Side-chain swaps in a minibinder against a HipA domain-containing protein

The target is a HipA domain-containing protein from Gammaproteobacteria: MINRENIFQECNQIVDIASWPVHENFEVFTEGARNKSLRVCPPDSGYDFCLPNHKYLFKEAIKSAKDSSKPRHPDQYWAEVIAFHIGRLMQLEVPPAFIAINSETGEPGSLIEWFTGYTDVEERSSPGGDHMQSMIPDYDREKGRKHNLLDILKFSRAMAIGKRLTHDWREYWGLCLCFDALIGNTDRHQENWRVIWNPDGTARLSPYFDNGTSLGHEIFPPFSSYIRDQNRLNAYVRRGRHHM

The starting binder has 66 residues: MDKEKIRKLVKRLAIAVAKEDQKEAKKVMKELVKEMEKYGLEEGAKALKEFFFVFVDEYKKEMEKR

The two are predicted to dock like this:
Amino acid sequence: MINRENIFQECNQIVDIASWPVHENFEVFTEGARNKSLRVCPPDSGYDFCLPNHKYLFKEAIKSAKDSSKPRHPDQYWAEVIAFHIGRLMQLEVPPAFIAINSETGEPGSLIEWFTGYTDVEERSSPGGDHMQSMIPDYDREKGRKHNLLDILKFSRAMAIGKRLTHDWREYWGLCLCFDALIGNTDRHQENWRVIWNPDGTARLSPYFDNGTSLGHEIFPPFSSYIRDQNRLNAYVRRGRHHM
Amino acid sequence: MDKEKIRKLVKRLAIAVAKEDQKEAKKVMKELVKEMEKYGLEEGAKALKEFFFVFVDEYKKEMEKR
């Protein structure tokens, strides 16, 4: 269950995913996936806060368009982790997120727990964009993200009327919008929410994932001290590489 | 739209988050959603974004007490 216990990473426990097997899942990489990989936590990973045999999304910082050797937003991976902890305090479903590194490339990133596969029940997920395209014949998937809240609500209502949705869609989106507003996330679009389907045809809307553009790292001091103090951030990254 | 009520709810939420008071945070989040629904979720969300810095300022004040 995504609301599981044992979710706290100590500051000296950067997760090295270099040896974690890559799981090929093309559904995850519909757009802009060059800085992402889906990894499987080994049975003996050494990280008691990571679930054995579970899927994790490793996200590196997006590279600068001016210089592809440098990150565009070097604190982006901390934003995911901070958003997770804030969401947990608000008792929202946000995927557990951790600080990680790929020691083969030296790149730090965020490690986001995949929100299906907790049980043997075969669940399928599909991005909101698939549903918007299916429902709206002239849907411009490239441009629909920031201005399609009304269409998202129409879709969610239709699922509820059809008796497919297992929870209150108004509460779900209300909580999502509150969360996004309060962590400074302005980029909720059709590719960062998903429908999760059960084998019996019922469904739920996904946990609130993809929080890398949030501003929460500037607000919440327990995590922001690593980000605001550039020397501490650099030392934190170097220590992770030494331990590898 | 009752912006004063929203402001008070945002301040309550910031305090609850700063104190790690999960029960109060959940309660306030539900009250915020209920308030947003009065005006339609789209308009409520736009209004709530105006209070981002109210949240930030109140959170920082509460953290300074610790």

All structures and binding outcomes described here are computed, not measured.

Step 1. The swaps M36->W and Y59->F are made together. Binder M36, in helix 2, rests on target L177 and C178, and binder Y59, in helix 3, on target F220 and P221. The bottom line is poorer predicted binding, so the starting design remains the parent for the next step. The variant has no reliable pose. Tryptophan may be too bulky here, though its effect cannot be separated from that of the other swap.

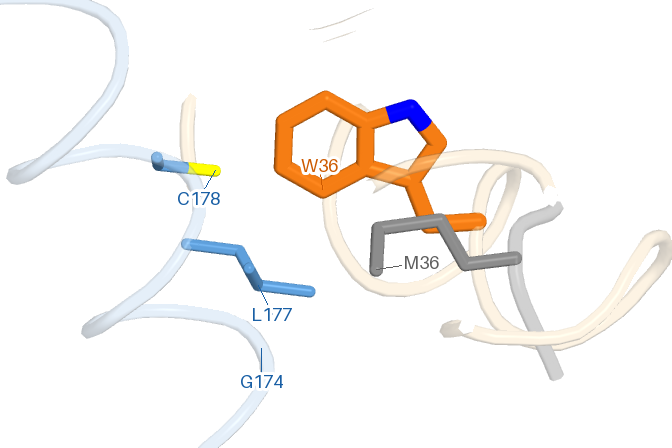
M36->W beside target G174, L177 and C178, with the old side chain gray, the new one orange and target residues blue. Throughout, dashed lines are the polar contacts of just the one model drawn; the text goes by what most predictions agree on, which may be fewer bonds.

Step 2. L41->K replaces a helix 3 leucine that touches target L153. Modeling suggests that the binder loses affinity, and the swap is discarded. No dependable placement emerges, but a charged amine is probably a poor partner for a nonpolar patch.

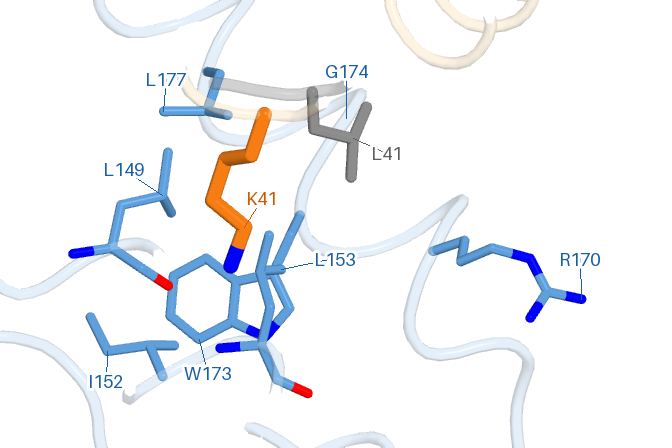
L41->K laid onto the parent's pose, with target L149, I152, L153, R170, W173, G174 and L177.

Step 3. L41->F and Y59->V change the leucine against target L153 and the tyrosine against target F220 and P221. This variant is a keeper, predicted to bind better, and becomes the parent. Binder F41 lies on target G174 and L177, while binder V59 has no stable contact and binder E42 leaves target L149. Glycine leaves room on a helix surface that a flat ring can cover, which may explain the gain, although neither swap is tested alone.

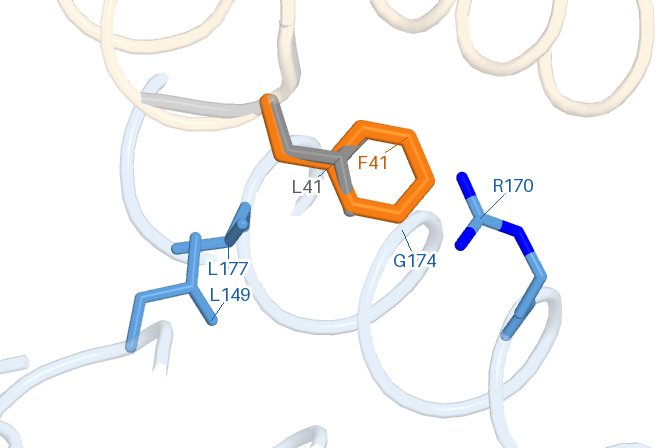
L41->F with the old binder laid onto the new pose, near target L149, R170, G174 and L177.

Step 4. V17->N alters a helix 1 valine that grazes target L89 and M90, and E37->Q a helix 2 glutamate that forms a salt bridge with target R170. The pair appears highly detrimental to predicted binding and is dropped. The bound arrangement is uncertain. Either a polar amide beside nonpolar residues or the loss of the charge pair could be responsible.

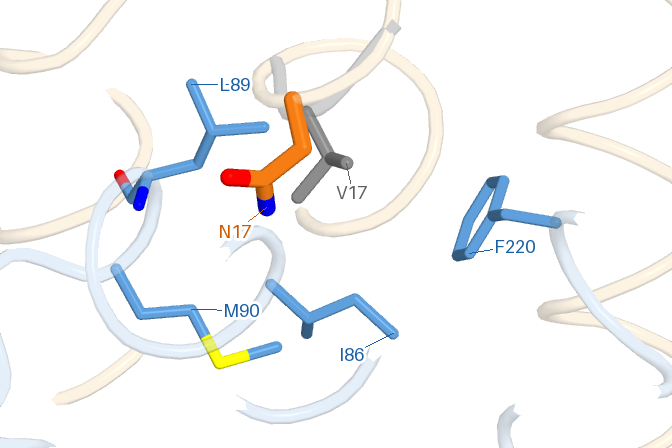
V17->N laid onto the parent's pose, with target I86, L89, M90 and F220.

Step 5. M36->F exchanges only the methionine against target L177 and C178. Between variant and parent, the predicted advantage goes to the parent by a wide margin. No trustworthy pose results. As with tryptophan, a rigid ring may not fit where a flexible chain does.

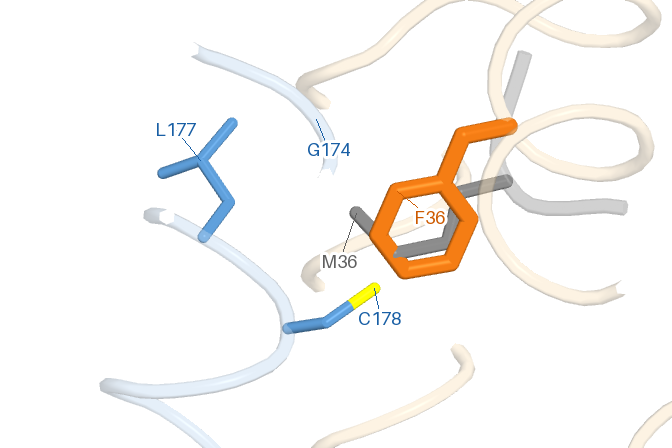
M36->F beside target G174, L177 and C178.

Step 6. V59->P and K60->M change neighbors in helix 3, neither in steady contact with the target. The net result is much poorer predicted binding, and both are discarded. The variant cannot be placed reliably, and the parent's contacts offer no explanation. Proline lacks a backbone amide hydrogen and may disrupt the helix, but losing the lysine could also matter.

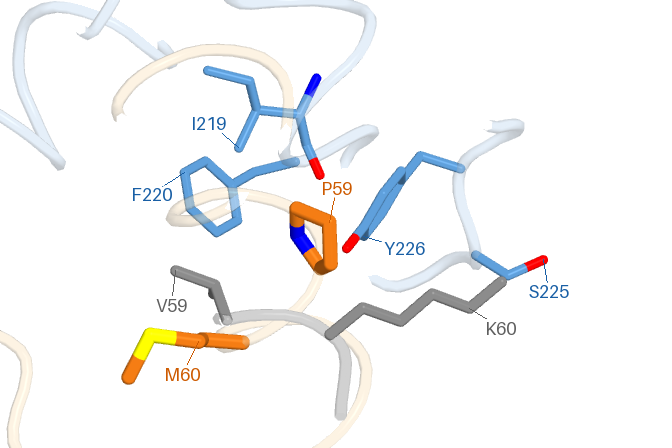
V59->P and K60->M laid onto the parent's pose, with target I219, F220, S225 and Y226.

Step 7. K23->H and E37->D both fall in helix 2, where the lysine brushes target Q91 and the glutamate pairs with target R170. Modeling suggests a large loss of affinity, so the parent stays. No clear pose is found. Aspartate keeps the charge but is one methylene shorter, so the salt bridge may depend on reach; the histidine's share is unknown.

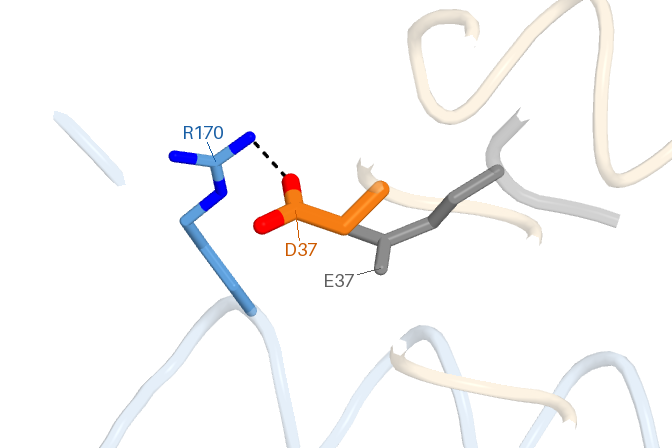
E37->D beside target R170.

Step 8. V33->I adds one carbon to a helix 2 valine seated on target G174 and L175. This variant is one to drop, predicted to bind far worse. Its placement is unresolved, but the valine plausibly fits so closely against the target helix that even a little extra bulk holds the surfaces apart.

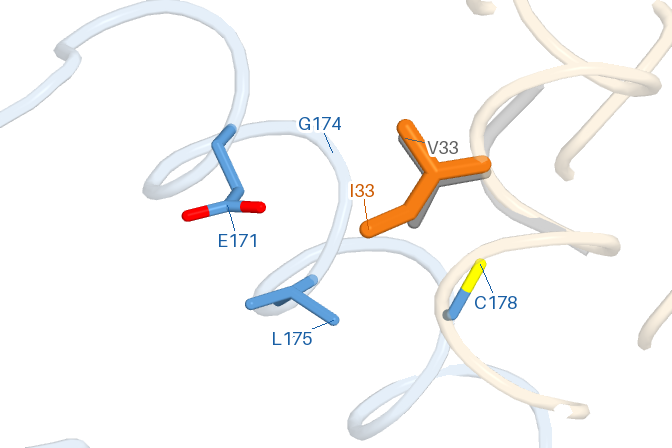
V33->I laid onto the parent's pose, with target E171, G174, L175 and C178.

Step 9. E20->R reverses the charge of a loop residue touching target L89, while K49->A trims a helix 3 lysine touching target A181. Together they appear very harmful to predicted binding and are not kept. Without a reliable pose, altered electrostatics and lost packing from the lysine's carbon chain both remain possible causes.

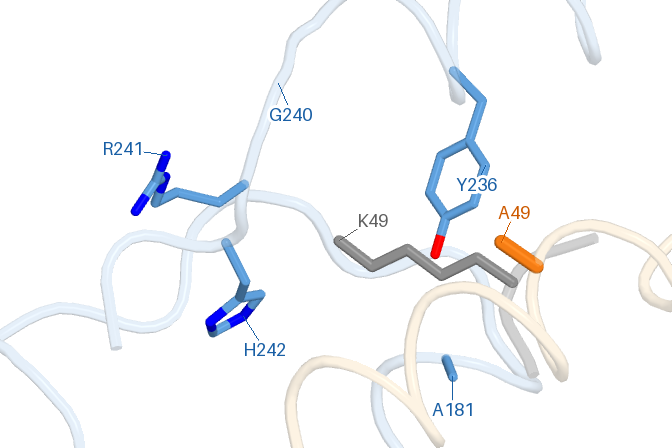
K49->A laid onto the parent's pose, with target A181, Y236, G240, R241 and H242.

Step 10. K60->E reverses the charge of a helix 3 lysine with no persistent target contact. In computed binding, the advantage lies heavily with the parent, which is retained. The variant finds no convincing pose, and the contacts do not explain the loss.

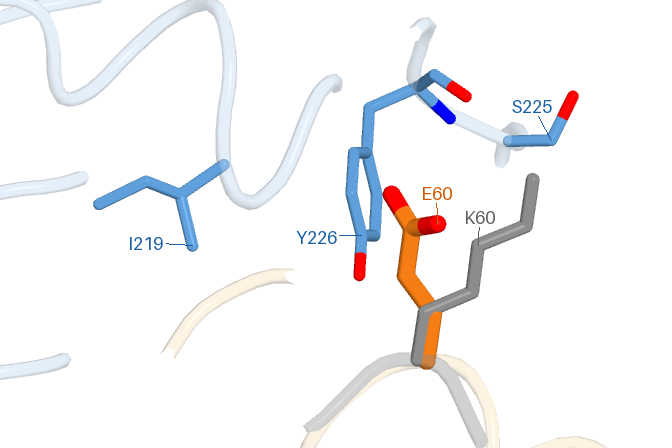
K60->E laid onto the parent's pose, with target I219, S225 and Y226.

Step 11. V17->I enlarges the valine that skims target L89 and M90, and F55->L shrinks a helix 3 residue lying on target L182 and F220. The bottom line is far weaker predicted binding, and neither swap survives. The modeled pose is unreliable. Leucine may cover too little nonpolar surface, although crowding by the isoleucine cannot be excluded.

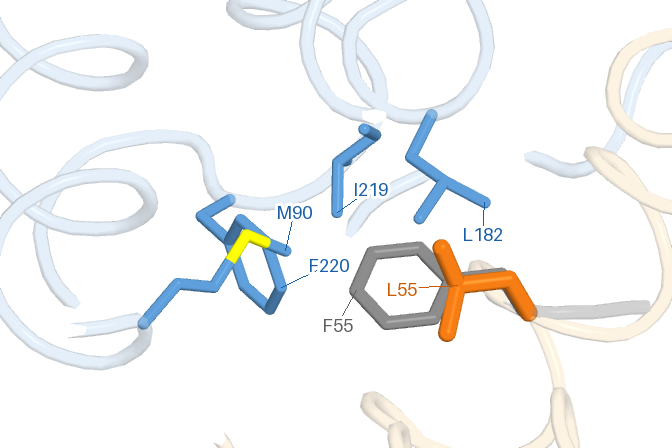
F55->L laid onto the parent's pose, with target M90, L182, I219 and F220.

Step 12. F41->T replaces the ring that covers target G174 and L177. Modeling suggests that affinity falls sharply, so phenylalanine stays. No firm pose is available, but the results with threonine and lysine both point to a need for a large nonpolar side chain here.

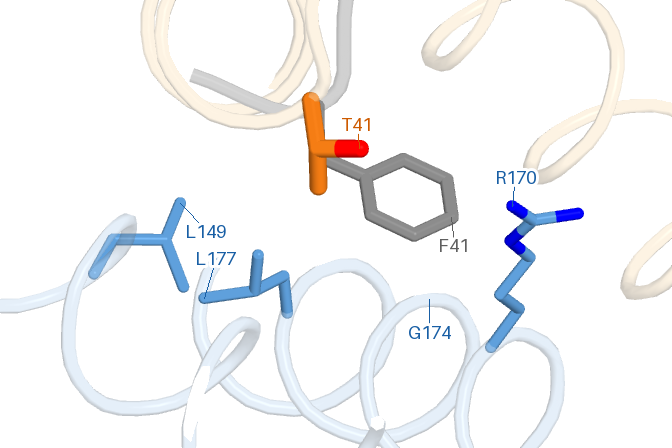
F41->T beside target L149, R170, G174 and L177.

Step 13. K26->H changes a helix 2 lysine that leans on target Q91. The variant is a keeper, with far better predicted binding, and becomes the parent. Binder H26 maintains that contact and adds a hydrogen bond to the backbone of target M90, while binder K30 gains a salt bridge with target E171. The compact imidazole probably holds its polar group in place more readily than a flexible lysine can, helping to seat the helix.

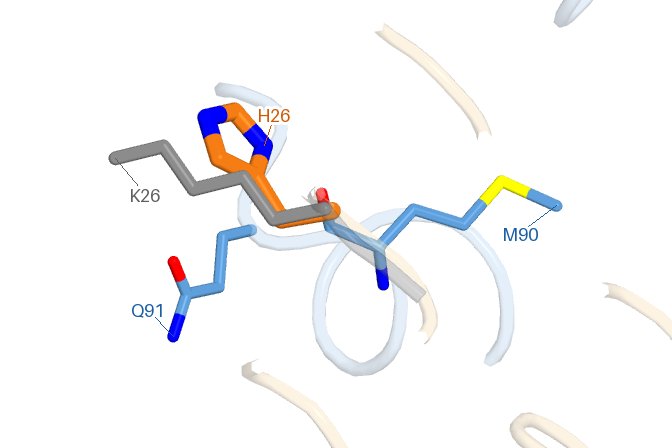
K26->H beside target M90 and Q91.

Step 14. F52->H replaces a helix 3 ring nestled against target L182, I183, G184, I219 and Y236. The swap appears beneficial to predicted binding and is carried forward. Histidine keeps all these contacts but the last and hydrogen-bonds to the backbone of target L182 and G184. Binder V10 and V17 now press on target L182 and M90, respectively, and binder E20 gains a hydrogen bond to the backbone of target G240. The target helix gives way to a loop here, so a polar ring likely satisfies exposed backbone groups that phenylalanine can only cover.

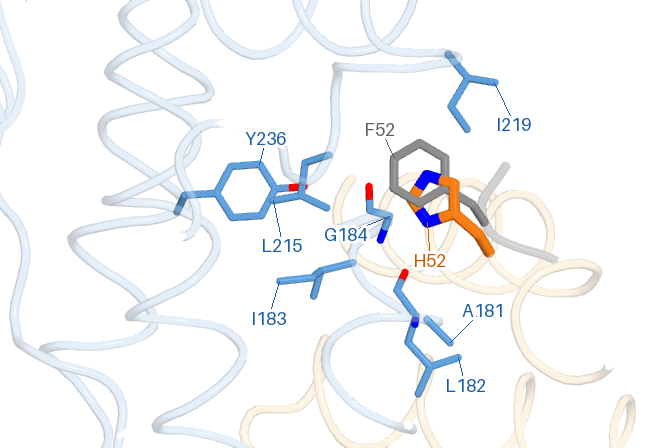
F52->H among target A181, L182, I183, G184, L215, I219 and Y236.

Step 15. F55->L is now made alone, in a parent whose ring touches target I86, M90 and L182. The comparison in predicted binding strongly favors the parent, which stays. Of those three, leucine reaches only L182. Binder M29 also picks up that residue, but the contacts just gained by binder V10, V17 and E20 disappear. The ring seems to bridge two target helices and thereby steady its neighbors.

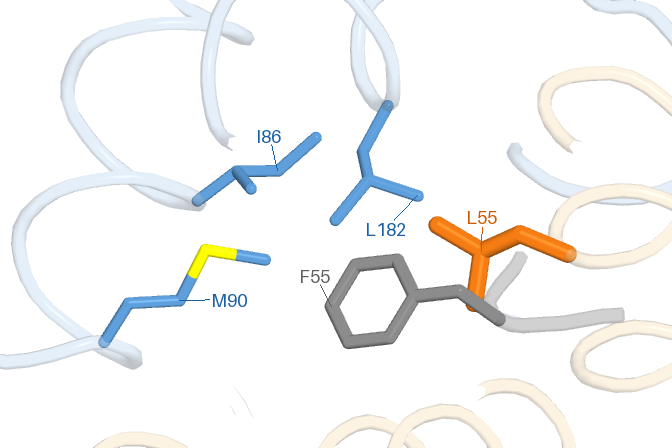
F55->L beside target I86, M90 and L182.

Step 16. E20->G and V56->E come together. The loop glutamate touches target L89 and H243 and hydrogen-bonds to the backbone of target G240; the helix 3 valine meets target F223. The upshot is much poorer predicted binding, and the pair is rejected. Binder G20 only grazes target L89, and binder E56 lies against target F220. Binder M63 gains target Y226, but binder H52 loses its bond and packing with target G184, and binder F53 leaves target I219. A looser loop, a charge among aromatic residues, or both may be at fault.

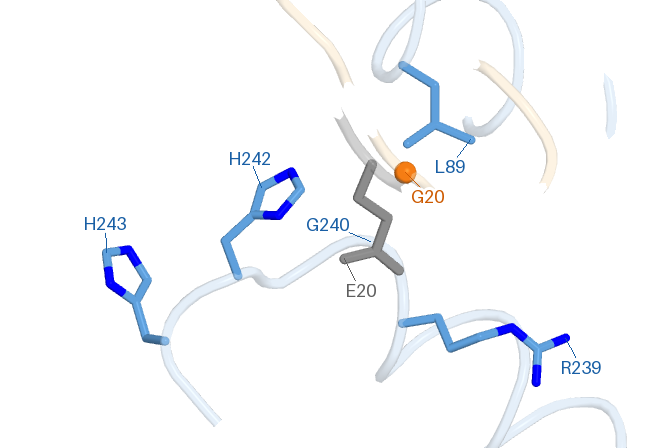
E20->G beside target L89, R239, G240, H242 and H243.

Step 17. Q22->K puts a charge on a helix 2 position touching target L89 and Q91. Modeling suggests that the binder retains about the same affinity, and the parent is unchanged. Lysine keeps both contacts and adds a backbone hydrogen bond with target Q91, but sits near the like charge of target R88. Binder V59 gains target F223, while binder E20, M63 and R66 lose interactions with target G240, Y236 and R239, respectively. Gains and losses may roughly cancel.

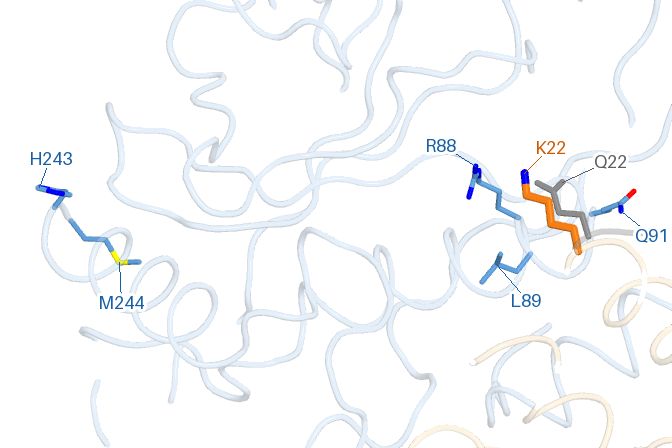
Q22->K beside target R88, L89, Q91, H243 and M244.

Step 18. M36->I replaces the methionine, which now spans target G174, L177 and C178. The variant brings no real gain or loss in predicted binding and is not adopted. The pose shifts, and isoleucine touches only target C178. Binder L13 and M29 gain target L182, while binder E20, H52 and M63 lose interactions with target G240, I219 and Y236, respectively. The interface can apparently adjust to an aliphatic replacement here more easily than to an aromatic one.

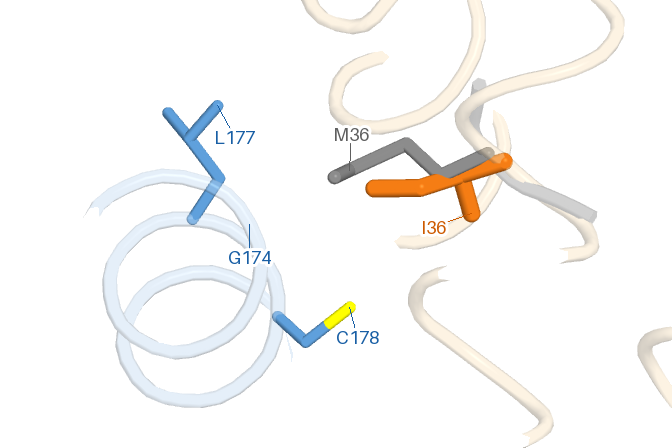
M36->I beside target G174, L177 and C178.

The best design carries K26->H, L41->F, F52->H and Y59->V. It is predicted to bind far better than the starting design, and its interface is modeled with confidence.

Final sequence: MDKEKIRKLVKRLAIAVAKEDQKEAHKVMKELVKEMEKYGFEEGAKALKEFHFVFVDEVKKEMEKR

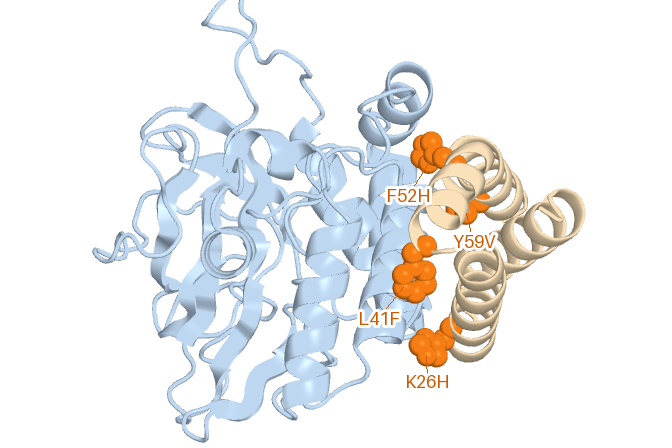
The final complex, with the target pale blue, the binder pale orange and side chains that differ from the start as orange spheres.

The predictions favor a closely fitted nonpolar core over the target helix from G174 to L182 and over target M90. On the binder, this means a large ring at 41, phenylalanine at 55, valine at 33 and methionine or isoleucine at 36, with the untested M29 and L48 also packing in the core. They also favor histidines at binder positions 26 and 52, which combine packing with hydrogen bonds to the target backbone at M90, L182 and G184. Around this core, binder K30 and E37 pair with target E171 and R170, and binder E20 reaches target G240, although no swap isolates their contributions.

The predictions argue against aromatic rings at binder position 36, extra bulk at 33, charged or small polar residues at 41, leucine at 55 and, for unclear reasons, glutamate at 60. Paired swaps add more tentative warnings against altering binder E20 or E37, placing a charge at 56 or putting proline in helix 3.